# Tuning a minibinder against a CopG family protein

The target is a ribbon-helix-helix protein of the CopG family from Comamonadaceae, possibly one domain of it: MEEAIEYCKRMQHDWQYHTRQDLHLAWLDDADAEKKRDFFWGWLKSRDYLLTHGQSQFLSHEELLIFFDQTRFSATAKEVFGKEAKKTWSQKQRRENTKDKKQCNFVLSEKTVLKLEMLAHRHGLSRTEIIELLVESEAKHERYISERLERKALLTTPLE

The starting design is a 63-residue minibinder: MDEEDREIEEILLEIIKEISSSSRRRRFFYFARLYLEEIEEENGDGEEEERFLRIVDVVEREQ

In silico complex, binder last:
Amino acid sequence: MEEAIEYCKRMQHDWQYHTRQDLHLAWLDDADAEKKRDFFWGWLKSRDYLLTHGQSQFLSHEELLIFFDQTRFSATAKEVFGKEAKKTWSQKQRRENTKDKKQCNFVLSEKTVLKLEMLAHRHGLSRTEIIELLVESEAKHERYISERLERKALLTTPLE
Amino acid sequence: MDEEDREIEEILLEIIKEISSSSRRRRFFYFARLYLEEIEEENGDGEEEERFLRIVDVVEREQ
């Protein structure tokens, strides 16, 4: 009897530890939670951690947590899997965000930088977005560069 | 219901008091049953396990 009560208190303590480990999976219930759950399902499947045949995906964050409740992984499994999957997710997001993009460094006059910042602020866009829009428009329509160079050539270069 | 059963029930109710959602209470009851199953496997004390499971069932039904 005293042994049973002590046992129940130990269970309470172990429950608290078990639920604290859920924090290592909290990033999955954040922005883009549905995409993150689909990613994490695939991550687990690719490593043969999914042995259930009746489950095809995690429909909610709670189903993901219940999976860890029902699976006899080690007490640190949520930490290990959560950190490793988060690392893989972050690398995937960086590649997606920089797809077809290169870092380019330019030295521009202070006046040009101020104008770029003014345009970005005026239109609610980033400086990069402004540059991309102006370059795409000019590449497509040739509205300014060719005419300005032709005018400059006529005004500054003699017919000799 | 004896004094020790009442004390066990009080501990379980204290745990559940801090759980605001029915889904998280469901997780706790799954955890408790699994926990008791592992100990029955280790100790072979089926009477003690059945006692705990009965109290867990009563507490869950009252929720």

The site is mostly helical. The binder's first helix lies along the target's Ala4, Ile5, Cys8 and Gln12. Its second helix covers the target's Tyr7, Met11, Asp14, Trp15 and His18 and reaches across to Glu62 and Asp69. All structures and binding effects here are computed, not measured. Each design is made from, and compared with, the parent, meaning the best design so far.

## Alanine 32 to leucine

Q: Can I order alanine 32 to leucine without worrying about losing binding?

A: No, binding is predicted to drop. Ala32, in the binder's second helix, rests against the target's Met11. Leucine touches the same methionine and finds no new partner, which suggests there is little room for its extra bulk. The parent stays.

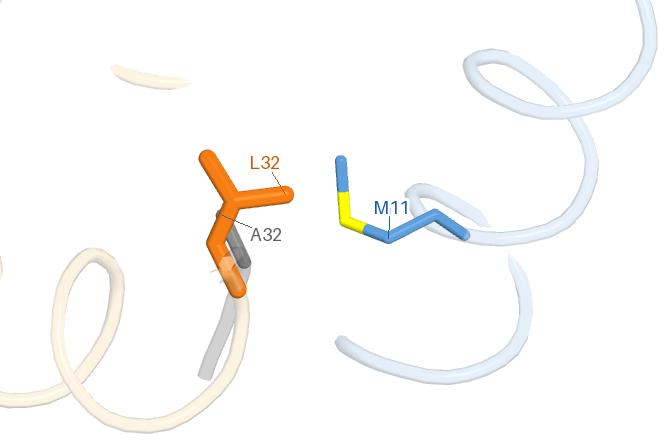
Alanine 32 to leucine beside Met11, with the old side chain gray, the new one orange and target residues blue. Here and below, any dashes link polar atoms that lie close in one sampled model; a bond that most other predictions lack is treated as absent in the text.

## Glutamate 4 to threonine and tyrosine 35 to glutamine

Q: How does changing glutamate 4 to threonine and tyrosine 35 to glutamine affect binding?

A: It erodes predicted binding. Thr4, in the first helix, keeps glutamate's contacts with the target's Met1 and Ile5. Gln35, in the second, still hydrogen-bonds to the target's Asp14 but loses the ring's packing against Tyr7, Met11 and Asp14. The binder's Ser23 also loses its hydrogen bond to the target's Glu62. The missing ring is a plausible cause, though neither substitution is tested alone. The pair is dropped.

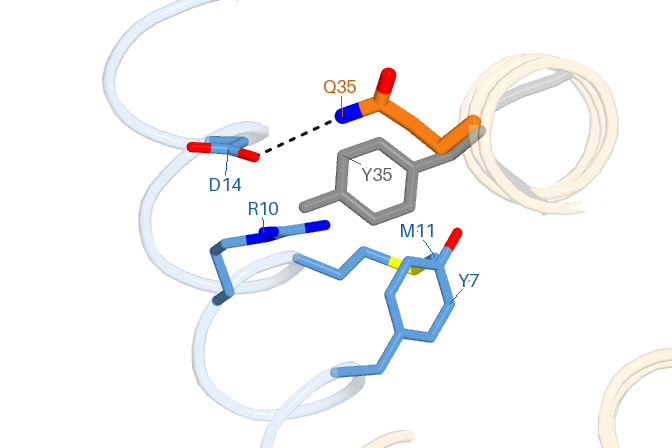
Tyrosine 35 to glutamine, with the target's Tyr7, Arg10, Met11 and Asp14.

## Phenylalanine 31 to histidine

Q: Verdict on phenylalanine 31 to histidine?

A: Detrimental, by prediction. Phe31, in the second helix, lies against the target's Met11, Asp14, Trp15 and His18. Histidine keeps Trp15 and His18 but leaves Met11, and it hydrogen-bonds to Asp14 while the binder's Tyr35 stops doing so. A smaller, more polar ring seems to suit this pocket less well. Phe31 stays.

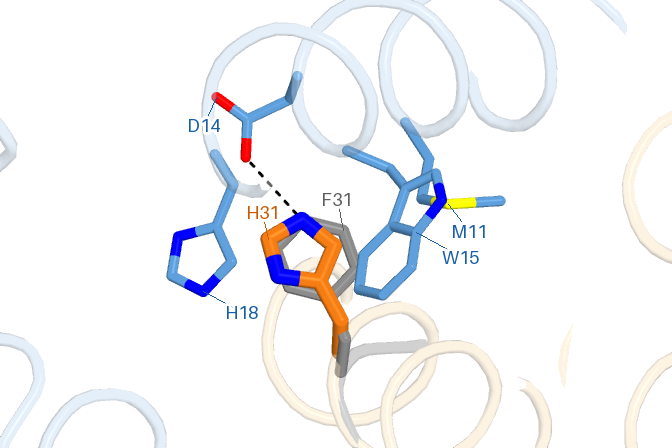
Phenylalanine 31 to histidine, with the target's Met11, Asp14, Trp15 and His18.

## Alanine 32 to glycine

Q: Could alanine 32 to glycine cost the binder some of its grip?

A: Yes, the modelled grip loosens greatly. Glycine hardly reaches the target's Met11, the binder shifts, and its Ile39 comes off the target's Tyr7. Glycine also tends to destabilize helices. Since leucine fares poorly too, alanine's methyl group appears to be about the size this spot takes, and it stays.

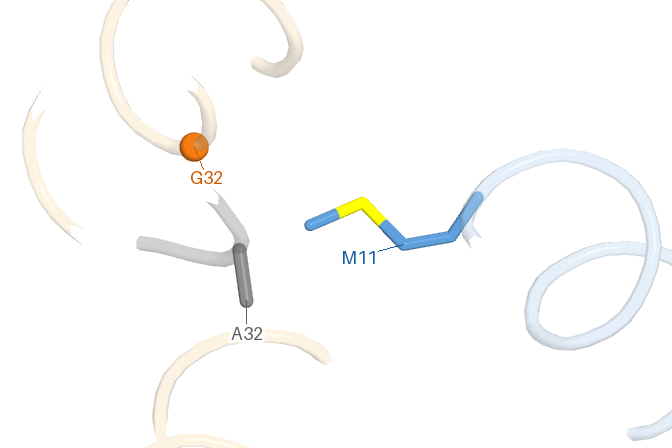
Alanine 32 to glycine beside the target's Met11.

## Phenylalanine 28 to asparagine

Q: Can I order phenylalanine 28 to asparagine and expect to keep binding?

A: No, predicted binding falls sharply. Phe28, in the second helix, sits against the target's Met11 and Trp15. With asparagine, the binder cannot be placed on the target reliably, so its new contacts are unknown. A short polar amide is probably a poor replacement for a ring on this hydrophobic patch. The parent stays.

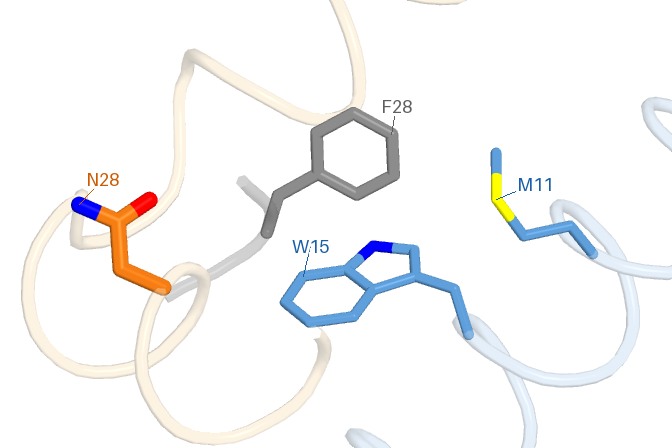
Phenylalanine 28 to asparagine, overlaid on the parent's pose, with the target's Met11 and Trp15.

## Isoleucine 15 to leucine and phenylalanine 31 to tyrosine

Q: What do isoleucine 15 to leucine and phenylalanine 31 to tyrosine do to binding?

A: Together they severely erode predicted binding. Ile15, in the first helix, touches the target's Gln12, and leucine adds Met11 and Trp15. Tyr31 trades the target's His18 for Asp69, to which it hydrogen-bonds. Elsewhere, the binder's Ser23 loses its bond to the target's Glu62, and the binder's Glu4 nears the like-charged Glu3 of the target. New contacts evidently need not mean a better fit, and this design cannot assign the blame. Neither substitution is kept.

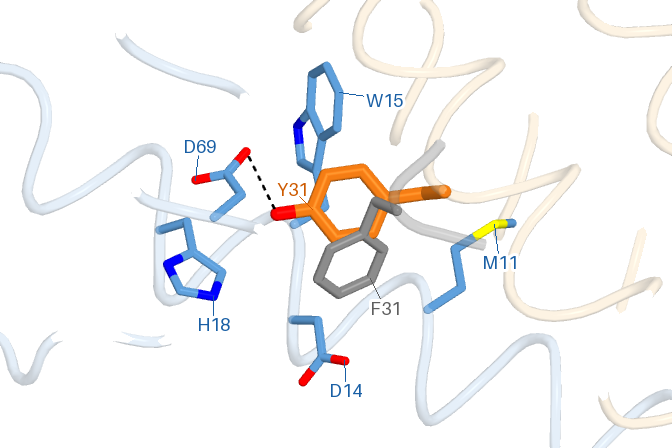
Phenylalanine 31 to tyrosine, with the target's Met11, Asp14, Trp15, His18 and Asp69.

## Leucine 12 to glutamate

Q: Verdict on leucine 12 to glutamate?

A: Strongly detrimental in the prediction. Leu12, in the first helix, packs against the target's Cys8, whereas glutamate makes no lasting contact with the target. Placing a charge in a nonpolar spot is probably costly, and it may also disturb packing between the binder's own helices. Leu12 stays.

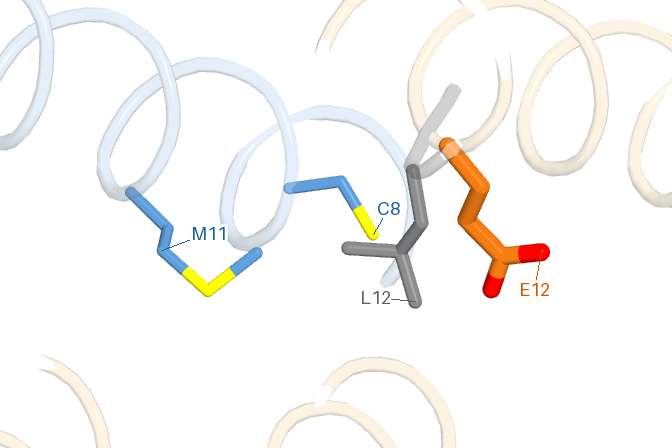
Leucine 12 to glutamate, with the target's Cys8 and Met11.

## Glutamate 4 to asparagine and glutamate 38 to glutamine

Q: Could glutamate 4 to asparagine plus glutamate 38 to glutamine weaken the grip?

A: No, the predicted grip stays about as before. Asn4 keeps the contacts with the target's Met1 and Ile5. Residue 38, in the second helix, only grazes the target's Arg72 in either form. Neither charge seems to contribute much in this parent, which is retained.

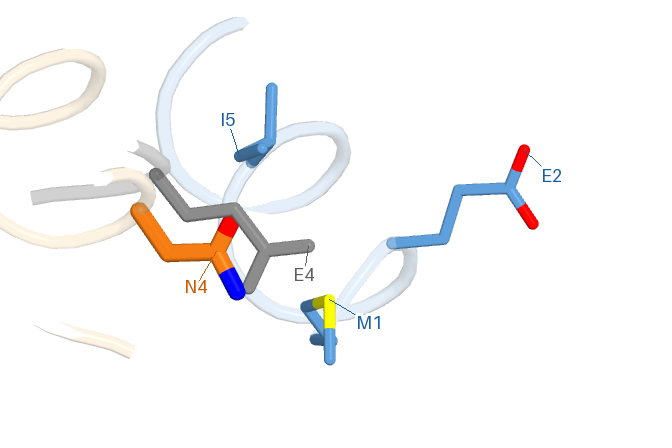
Glutamate 4 to asparagine, with the target's Met1, Glu2 and Ile5.

## Tyrosine 30 to isoleucine

Q: Can I order tyrosine 30 to isoleucine without worrying about losing binding?

A: Yes, binding is expected to improve. Tyr30, in the second helix, has no consistent partner on the target, while isoleucine packs against the target's Asp69 and Gln70. Even polar residues have carbon surfaces, and a compact, branched side chain apparently fits these better than the long ring. This design becomes the parent.

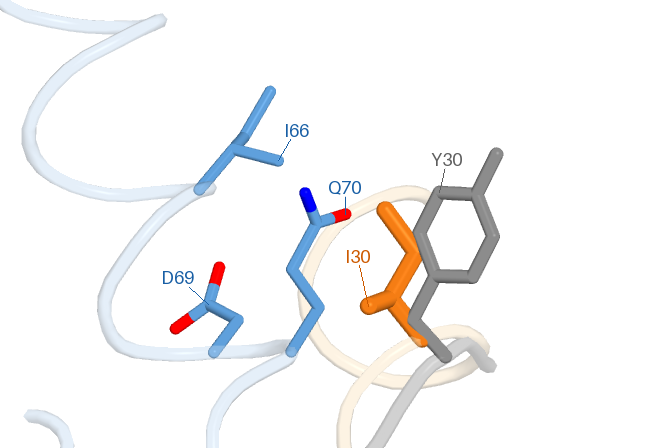
Tyrosine 30 to isoleucine, with the target's Ile66, Asp69 and Gln70.

## Leucine 34 to tyrosine

Q: How does leucine 34 to tyrosine change binding?

A: It leaves predicted binding about as it is. Leu34, a helical turn beyond Ile30, touches the target's Gln70, Thr71 and Arg72. Tyrosine keeps only Gln70, and the binder's Tyr35 and Phe52 lose contact with the target's Tyr7. The contacts do not explain why these losses cost so little. Leu34 stays.

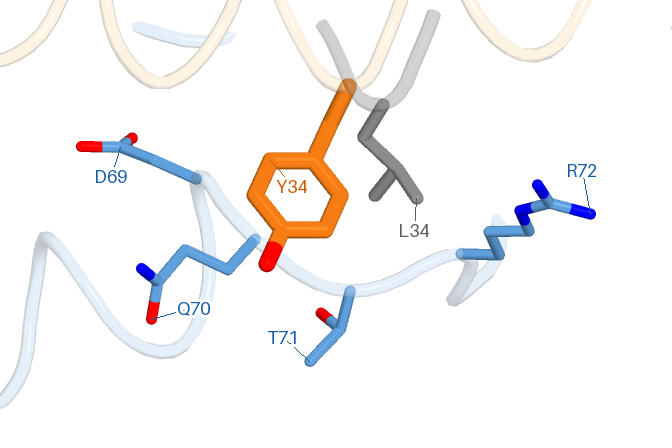
Leucine 34 to tyrosine, with the target's Asp69, Gln70, Thr71 and Arg72.

## Isoleucine 11 to phenylalanine

Q: Verdict on isoleucine 11 to phenylalanine?

A: Predicted to be beneficial. In the current parent, Ile11 of the first helix touches the target's Ile5 and Cys8. Phenylalanine keeps both and extends to Lys9 and Gln12, while the binder's Arg27 gains contact with the target's Trp15. The broad ring likely covers this face of the target helix more fully. Phe11 joins Ile30 in the new parent.

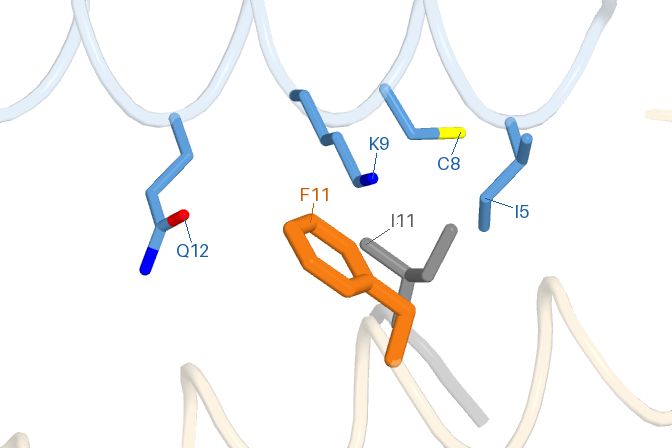
Isoleucine 11 to phenylalanine, with the target's Ile5, Cys8, Lys9 and Gln12.

## Arginine 26 to lysine and phenylalanine 31 to tyrosine

Q: Could arginine 26 to lysine with phenylalanine 31 to tyrosine cost some grip?

A: No, the computed grip is about the same. Arg26, in the second helix, forms a salt bridge with the target's Glu62, whereas lysine only brushes Glu62 and Ile66. Tyr31 keeps the target's Trp15 and His18 but leaves Asp14. Tyrosine is thus tolerated in this setting, which casts suspicion on Leu15 in the earlier pairing, although the parents differ. The pair is not carried forward.

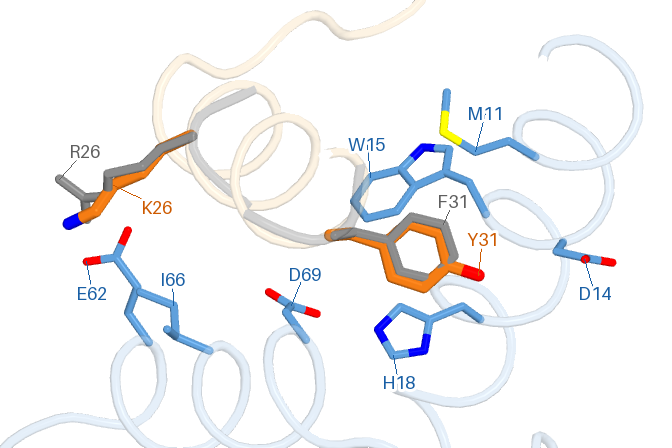
Phenylalanine 31 to tyrosine and arginine 26 to lysine, with the target's Met11, Asp14, Trp15, His18, Glu62, Ile66 and Asp69.

## Glutamate 38 to alanine

Q: Can I order glutamate 38 to alanine without worrying about losing binding?

A: Yes, predicted binding holds steady. In this parent, Glu38 just skims the target's Tyr7, and alanine does likewise. A side chain so loosely engaged presumably has little to lose by being shortened. The parent is unchanged.

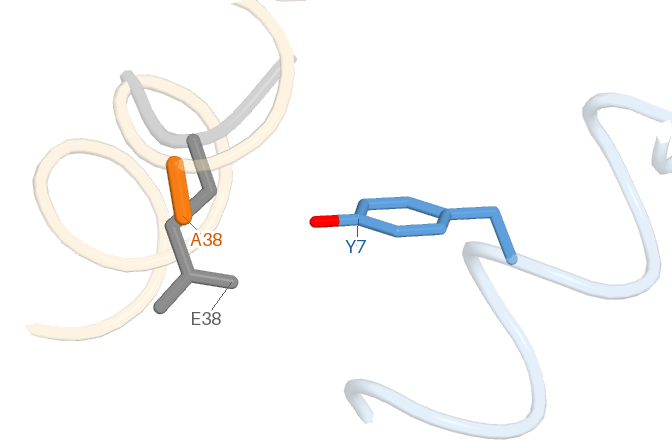
Glutamate 38 to alanine near the target's Tyr7.

## Arginine 26 to lysine and asparagine 43 to threonine

Q: How do arginine 26 to lysine and asparagine 43 to threonine change binding?

A: Together they boost predicted binding. Lys26 again gives up the salt bridge to the target's Glu62. Thr43, late in the second helix, largely withdraws from the target's Met1, which asparagine packs against. Elsewhere, the binder's Leu36 gains the target's Met11, and its Glu38 replaces Glu37 in a salt bridge with the target's Arg72. The substituted residues' own contacts do not explain the gain, and neither is tested alone. Both enter the new parent.

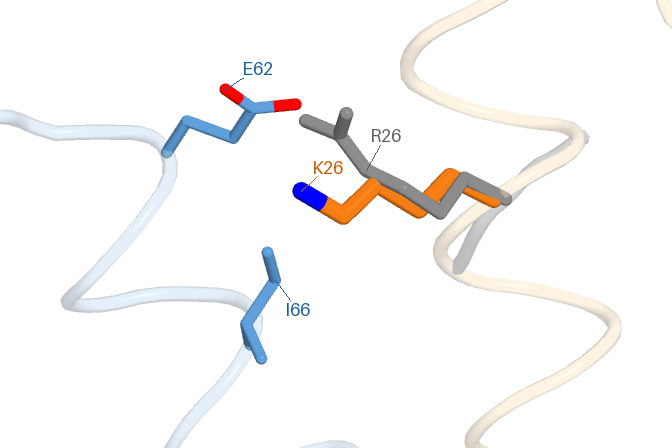
Arginine 26 to lysine, with the target's Glu62 and Ile66.

## Isoleucine 39 to leucine

Q: Verdict on isoleucine 39 to leucine?

A: Neutral, as modelled. Ile39, in the second helix, touches the target's Met1 and Tyr7, and leucine keeps only Tyr7. The binder's Leu36 leaves the target's Met11, while its Glu37 regains the salt bridge to Arg72. Either hydrophobic shape seems adequate beside the tyrosine ring. Ile39 stays.

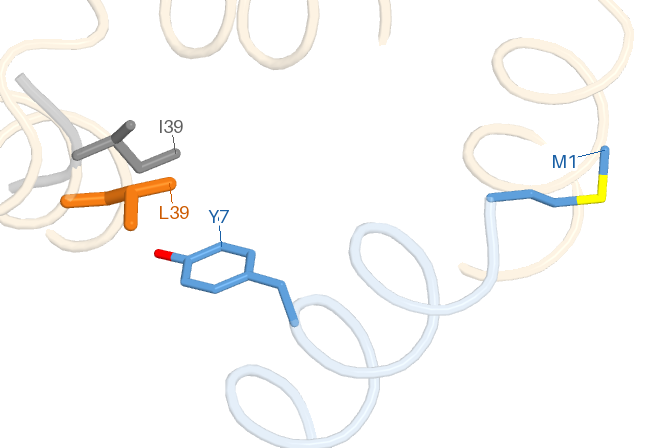
Isoleucine 39 to leucine, with the target's Met1 and Tyr7.

## Phenylalanine 31 to isoleucine

Q: Could phenylalanine 31 to isoleucine cost the binder some of its grip?

A: Yes, the predicted grip loosens a great deal. Isoleucine still touches the target's Trp15 and His18 but swaps Asp14 for Asp69. The binder's Ile30 and Leu34 lose the target's Gln70 and Arg72, respectively. Hydrophobicity alone appears insufficient here, and a flat ring probably fits better against the target's aromatic side chains. Phe31 stays.

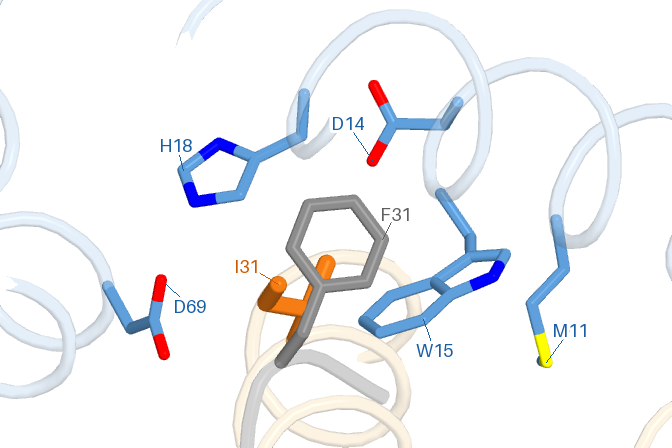
Phenylalanine 31 to isoleucine, with the target's Met11, Asp14, Trp15, His18 and Asp69.

## Isoleucine 15 to leucine and serine 23 to glycine

Q: Can I order isoleucine 15 to leucine plus serine 23 to glycine and expect to keep binding?

A: No, predicted binding drops steeply. Leu15 touches the target's Gln12, as isoleucine does. Gly23, early in the second helix, has no hydroxyl and loses serine's hydrogen bond to the target's Glu62. The binder's Arg24 and Arg27 also lose their packing on the target's Trp15 and Asp69, respectively. Both designs with Leu15 fare far worse, but both also lose the Ser23 bond, so the cause remains open. The parent stays.

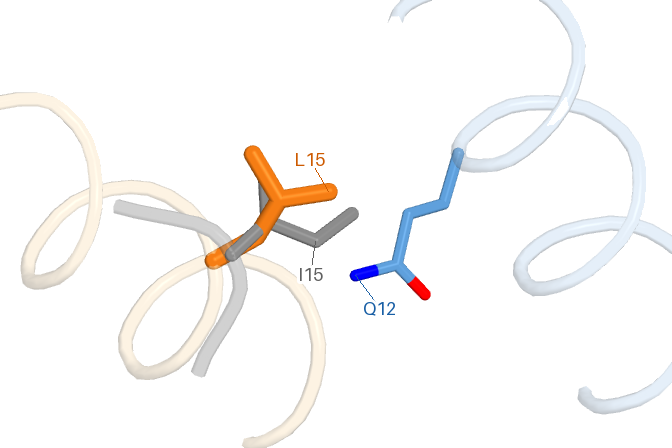
Isoleucine 15 to leucine beside the target's Gln12.

## What this target wants from a binder

The best design carries isoleucine 11 to phenylalanine, arginine 26 to lysine, tyrosine 30 to isoleucine and asparagine 43 to threonine. It is predicted to bind far better than the starting design, with a confidently modelled interface.

Its sequence is: MDEEDREIEEFLLEIIKEISSSSRRKRFFIFARLYLEEIEEETGDGEEEERFLRIVDVVEREQ

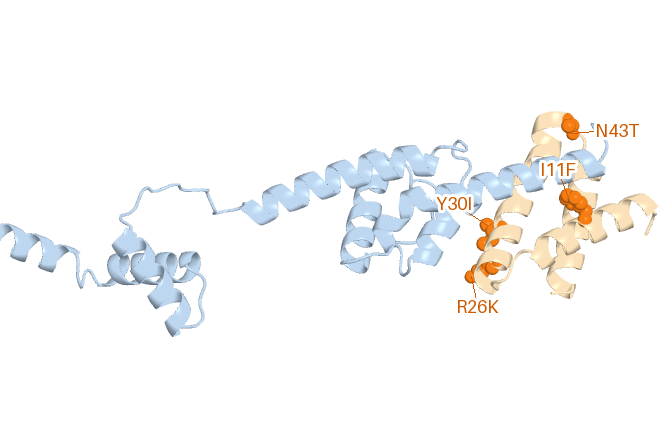
The final complex, with the target pale blue, the binder pale orange and side chains that differ from the start as orange spheres.

The predictions favor an aromatic center on the binder's second helix: Phe28 against the target's Trp15, Phe31 against Asp14, Trp15 and His18, and, less certainly, Tyr35 over Tyr7 and Met11. Among these rings, binder position 32 does best with a small alanine facing the target's Met11. On either side, the predictions favor a broad ring at binder position 11, along the target's Ile5 to Gln12, and a compact hydrophobic side chain at 30, against Ile66, Asp69 and Gln70.

The best design also keeps the hydrogen bond from its Ser23 to the target's Glu62 and the salt bridges from its Arg27 to Asp22 and Asp69, though their worth is never isolated. Binder positions 4, 34, 38 and 39 appear more forgiving, and Lys26 and Thr43 are favored as a pair.

The predictions argue against glutamate in place of the binder's Leu12, asparagine at 28, histidine or isoleucine at 31, and glycine or leucine at 32. They also suggest caution with Leu15, Gly23 and Gln35, each seen only in paired substitutions that lower predicted binding.